# Interface mutations in a nanobody against a halobacterial Hsp20 protein

The target was an Hsp20/alpha crystallin family protein from Halobacteria.

Target sequence: MEMPRQLRSAADRQEDVTITTRESDEGSEIIVDFGPGVEATLDRVGETAIVVAGDRQLEFDVPEDAREVTTNDGILIIKG

Starting nanobody, numbered sequentially rather than by an antibody scheme: QVQLQESGGGLVQPGGSLRLSCAASGSDIIYYTAGWYRQAPGKQREPVAISKSDDDTQYAEPVKGRFTISRDNAQNKVYLQMNSLKPEDTAVYYCWLHDSEYFRASWGQGTQVTVSS

All structures and binding effects described here were computed, not measured.

## 1. E101Y/R104K

In the nanobody's CDR3, E101 formed a salt bridge with target R13, and R104 formed one with target D55. With both mutated, predicted affinity increased, and this design became the baseline. Y101 lay against R13 and made a backbone hydrogen bond to it, while K104 kept the salt bridge and also bonded to the D55 backbone. Either mutation could have supplied the gain.

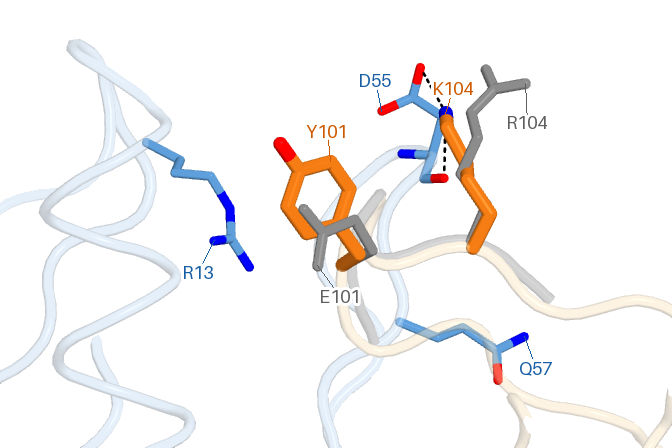
E101Y/R104K near target R13, D55 and Q57, with old side chains gray, new ones orange and target residues blue. Each close-up shows one of several predicted models, with close polar atoms joined by dashes; some don't hold up in repeat predictions, and the text doesn't count them.

## 2. I50V/F103Y

Binder I50, in CDR2, rested on target V45 and T48. F103, in CDR3, touched target A10 and Q14 and paired its backbone with that of Q57. Predicted affinity was lower for the double mutant, which had no reliable bound model. The shorter valine may have left a hydrophobic contact underfilled, but the mutations were not separated.

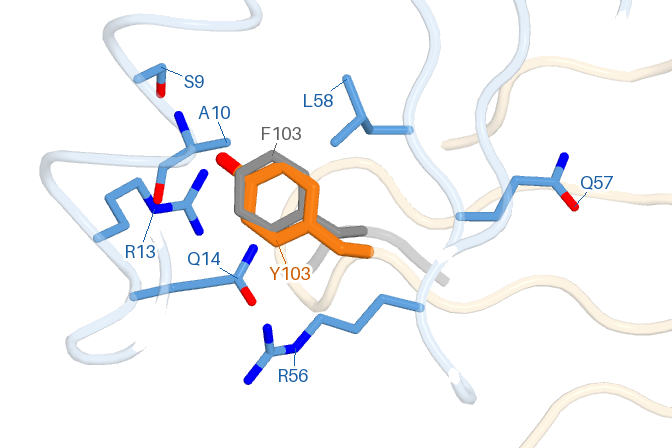
F103Y beside target A10, R13, Q14 and Q57.

## 3. T33L/F103Y

The same substitution at F103 was paired with leucine at CDR1 residue T33, which touched and hydrogen-bonded to target E59. Predicted affinity was essentially unchanged, and the baseline stood. L33 kept the contact without the hydrogen bond, whereas Y103 added packing against target R13 and L58 and a hydrogen bond to R13. A loss and a gain may have cancelled.

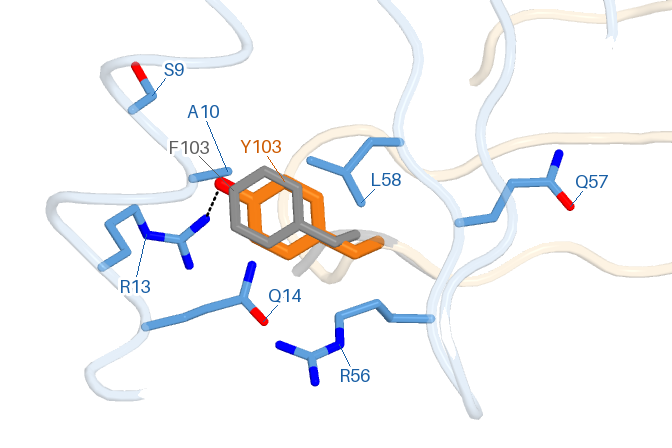
F103Y with target A10, R13, Q14 and L58.

## 4. K52Q/A105T

K52, in CDR2, hydrogen-bonded to target T48 and formed a salt bridge with D61, while A105, in CDR3, touched target Q57. Predicted affinity decreased sharply, and the complex could not be modelled with confidence. Removing a positive charge beside an acidic strand was a plausible cause, although the larger threonine may also have interfered.

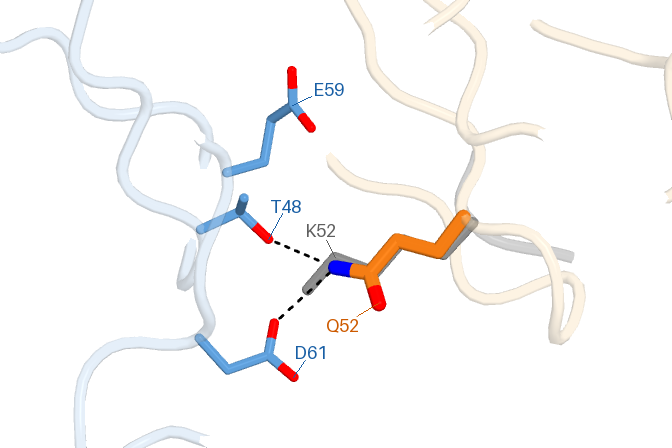
K52Q near target T48, E59 and D61.

## 5. T33K/K52N

This trial replaced both T33, the partner of target E59, and K52, the partner of target T48 and D61. The result was a much lower predicted affinity, with no dependable binding geometry. Although net charge was preserved, a lysine at position 33 apparently could not make up for the original pair of side chains.

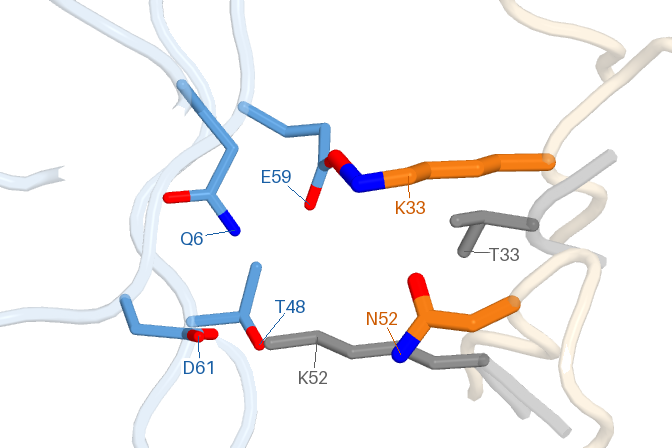
T33K/K52N near target T48, E59 and D61.

## 6. I50W

Tryptophan alone replaced binder I50, which lay on target V45 and T48. Predicted affinity fell steeply, and the nanobody's placement became uncertain. The indole ring was probably too large for a site that held an aliphatic side chain close against the target's strands.

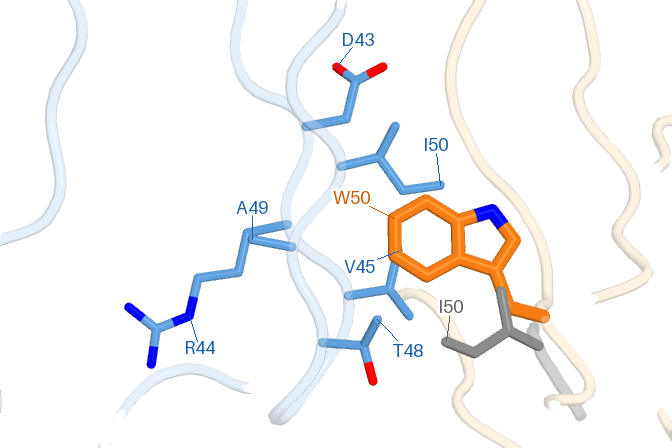
Binder I50W facing target D43, V45, T48 and I50.

## 7. H98L

H98, in CDR3, lay across target Q57, L58 and E59, hydrogen-bonding to E59 and the Q57 backbone. Leucine gave a much higher predicted affinity and was carried forward. It covered the same residues without those hydrogen bonds. Elsewhere, binder K52 gained a salt bridge with target E59 and binder W96 reached Q57, although framework Y37 lost its contacts with target D43 and I50. A compact nonpolar fit against this strand seemed to be worth more than histidine's polar bonds.

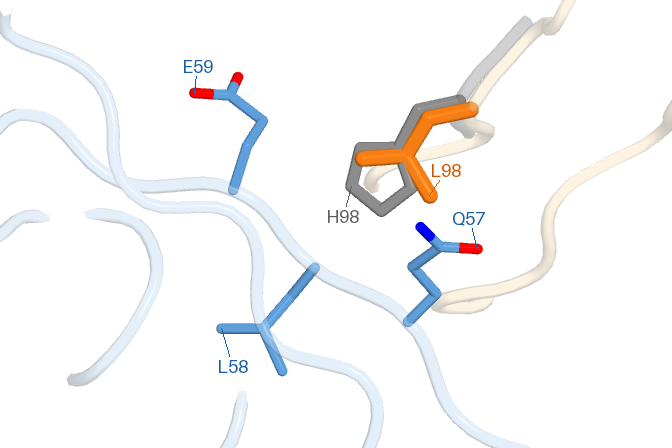
H98L against target Q57, L58 and E59.

## 8. K104R

K104, which held target D55 through a salt bridge and a hydrogen bond to its backbone, was returned to arginine. Predicted affinity hardly moved, so lysine stayed. R104 lost both interactions and only grazed target Q57. This suggested that the D55 contact contributed little and that the first trial's gain owed more to E101Y, although the background had since changed.

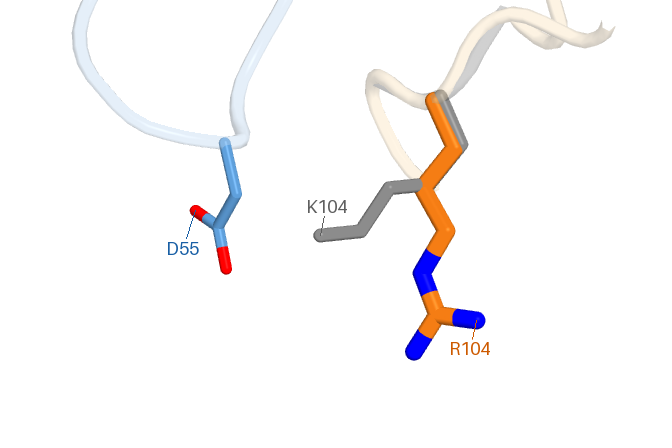
K104R near target D55.

## 9. L98F

Phenylalanine replaced the binder leucine that covered target Q57, L58 and E59. A large decrease in predicted affinity followed. F98 touched the same residues, but the salt bridge between binder K52 and target E59 disappeared. Hydrophobicity alone therefore seemed insufficient, and the bulkier, rigid ring may have displaced its neighbours.

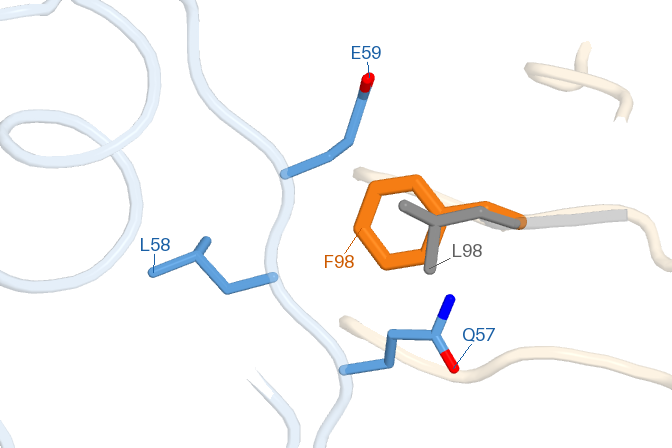
L98F against target Q57, L58 and E59.

## 10. K52R/F103Y

In the baseline, K52 bonded to target T48 and bridged E59 and D61, while F103 rested on target A10, Q14 and L58. Predicted affinity was higher with both mutations, making this the new baseline. R52 left T48 but kept both salt bridges. Y103 added packing against target R13 and hydrogen bonds to R13 and the A10 backbone. Its hydroxyl may have anchored the ring to the helix, and arginine's broad charged group may have suited the paired carboxylates, but neither effect was isolated.

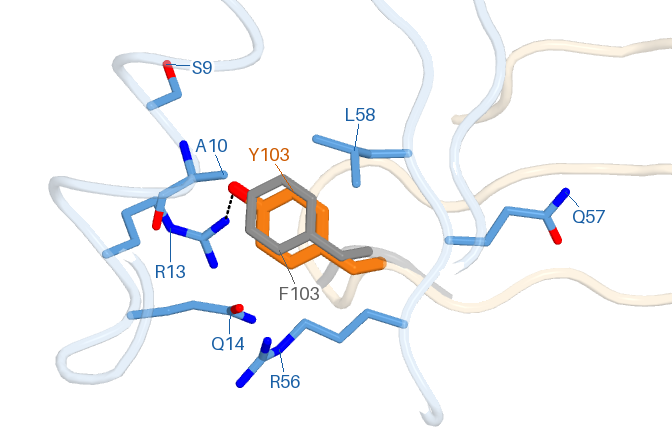
F103Y among target A10, R13, Q14, Q57 and L58.

## 11. T33P/R52E

Both mutated residues engaged target E59, T33 by a hydrogen bond and R52 by a salt bridge, with R52 also bridging to D61. Predicted affinity dropped far below the baseline. P33 still touched E59 but could not donate a hydrogen bond, and E52 put a negative charge beside both carboxylates. Repulsion was a likely cause, with proline possibly adding to the cost.

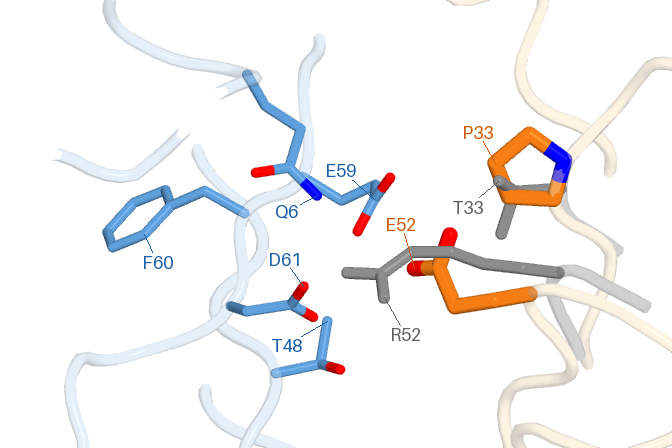
T33P/R52E near target T48, E59 and D61.

## 12. Y103T

Binder Y103 spanned the target's helix, at A10 and R13, and nearby Q14 and L58. Substituting threonine decreased predicted affinity. T103 retained the backbone pairing with target Q57 and hydrogen-bonded to R56, but lost the ring's contacts. It was presumably too short to reach the helix.

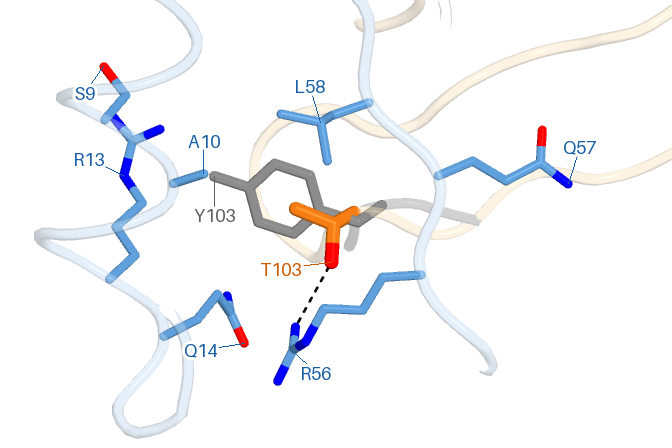
Y103T with target A10, R13, R56 and Q57.

## 13. Y103H

Histidine was next placed at Y103, whose contacts included hydrogen bonds to target R13 and the A10 backbone. Predicted affinity was lower than with tyrosine. H103 still touched target A10, Q14 and L58 and paired with Q57, but lost both helix hydrogen bonds and the R13 packing. The smaller ring appeared to fill only part of the site.

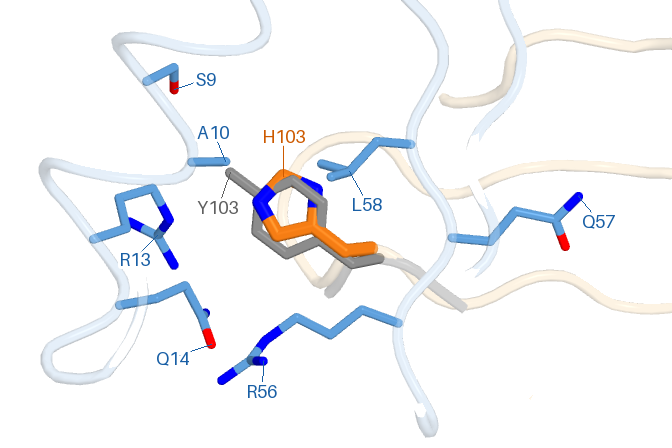
Y103H with target A10, R13, Q14 and L58.

## 14. I50E/R52E

Glutamates replaced binder I50, which sat on target V45 and T48, and R52, which bridged target E59 and D61. Predicted affinity decreased greatly, and no trustworthy complex emerged. Burying a charge against valine and bringing another near the acidic pair were both plausible penalties.

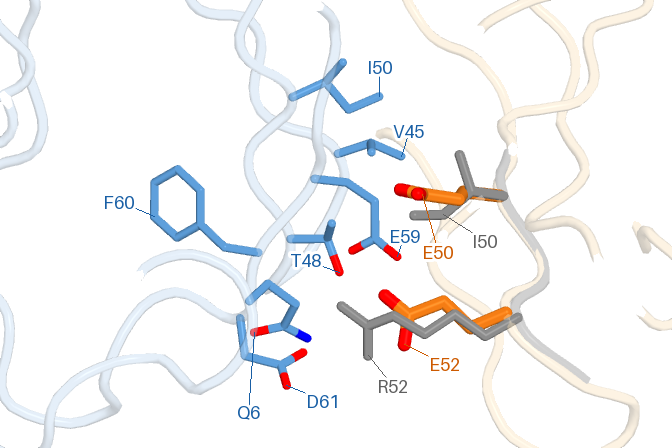
I50E/R52E laid onto the baseline's pose, near target V45, T48, E59 and D61.

## 15. Y59F/Y103K

Binder Y59, in CDR2, shared a backbone hydrogen bond with target G46, while Y103 engaged target A10, R13, Q14 and L58. The double mutant had a far lower predicted affinity. F59 preserved its backbone bond, whereas K103 kept only the A10 contact and the pairing with target Q57. The contacts pointed to the missing ring, perhaps compounded by a positive charge near target arginines, although Y59F was not tested alone.

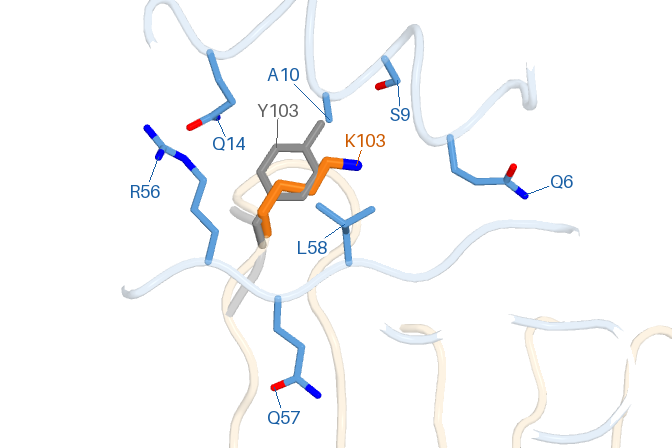
Y103K near target A10, Q14, R56 and Q57.

## 16. L98M/Y101S

L98 covered target Q57, L58 and E59, and Y101 lay along target R13. Mutating both lowered predicted affinity substantially. M98 reached the same strand residues, but S101 scarcely met R13, and binder W96 no longer packed against Q57. The loss could have reflected the absent aromatic surface, methionine's greater flexibility, or both.

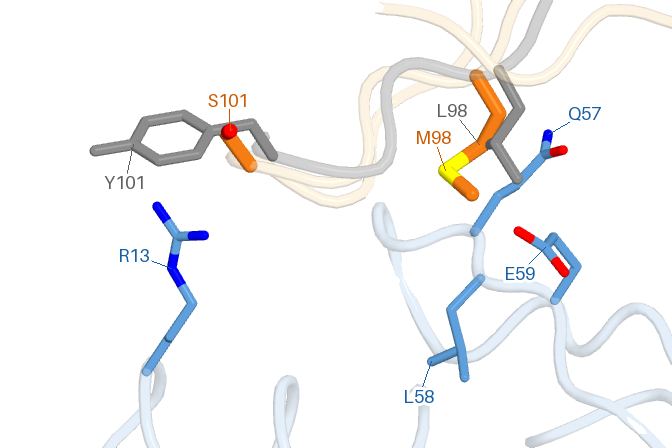
L98M/Y101S with target R13, Q57, L58 and E59.

## 17. Y103I

Isoleucine replaced Y103, the binder residue hydrogen-bonded to target A10 and R13. Predicted affinity decreased. I103 touched target Q14, R56 and L58 and stayed paired with Q57, but reached neither helix residue. As with threonine and histidine, keeping the backbone bond apparently did not compensate for reduced contact with the helix.

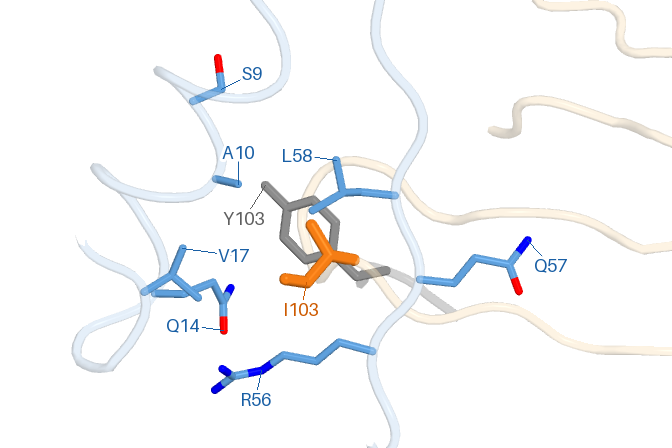
Y103I among target A10, Q14, R56 and L58.

## 18. L98G/S100N

In CDR3, L98 rested on target Q57 through E59, whereas S100 only brushed target R13. Predicted affinity was much lower after both were changed. G98 and N100 each made only marginal contact with E59, and binder R52 lost its salt bridge to that residue. Removing the leucine side chain probably left a gap and loosened the loop, though S100N may have contributed.

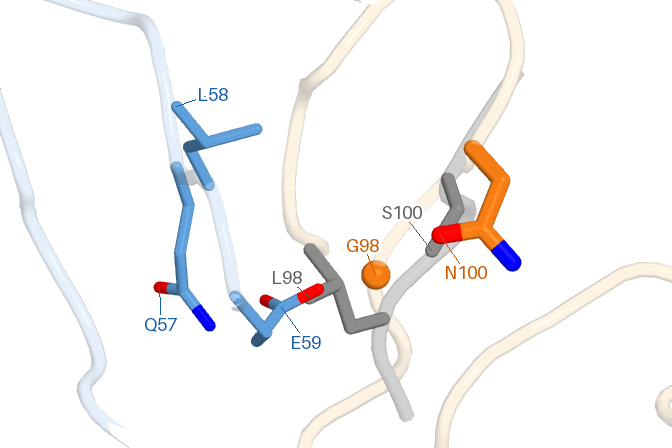
L98G/S100N near target Q57, L58 and E59.

## The resulting design and the target's preferences

The best design was that of trial 10, which carried K52R/H98L/E101Y/F103Y/R104K, accumulated over trials 1, 7 and 10. Its predicted affinity was much higher than that of the starting nanobody, and its interface was modelled with confidence.

Final sequence: QVQLQESGGGLVQPGGSLRLSCAASGSDIIYYTAGWYRQAPGKQREPVAISRSDDDTQYAEPVKGRFTISRDNAQNKVYLQMNSLKPEDTAVYYCWLLDSYYYKASWGQGTQVTVSS

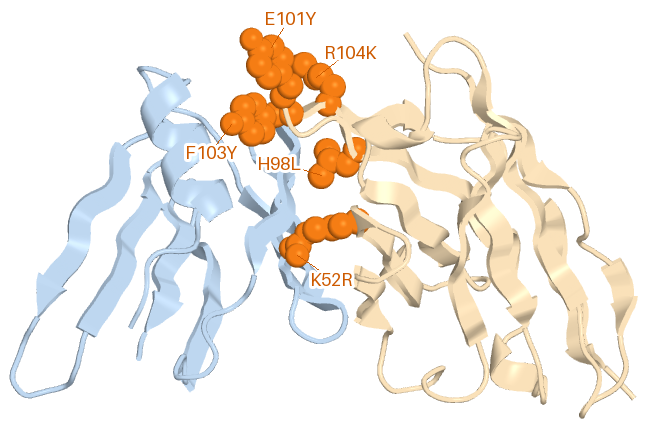
The final complex, with the target pale blue, the binder pale orange and side chains that differ from the start as orange spheres.

The predictions favored a binder that covered the target's Q57–E59 strand closely while reaching the adjacent helix. Leucine at binder position 98 gave the clearest individual gain, outperforming both polar histidine and bulky phenylalanine. At position 103, tyrosine combined packing with hydrogen bonds to target A10 and R13 and did better than threonine, histidine or isoleucine, although any advantage over phenylalanine was never isolated. Tyrosine at 101 also appeared useful against R13, whereas lysine and arginine served about equally at 104.

In CDR2, the predictions favored a positive side chain at position 52, facing target E59 and D61, and a medium-sized aliphatic one at 50, against target V45 and T48. Binder T33 supplied a further hydrogen bond to E59, and binder Q58 and Y59 held the target's G46–E47 loop. Every variant lacking the positive charge at 52 had much lower predicted affinity, though each carried a second mutation. The changes to avoid, on these predictions, were neutral or acidic residues at 52, oversized rings at 50 or 98, and side chains at 103 that gave up contact with the helix.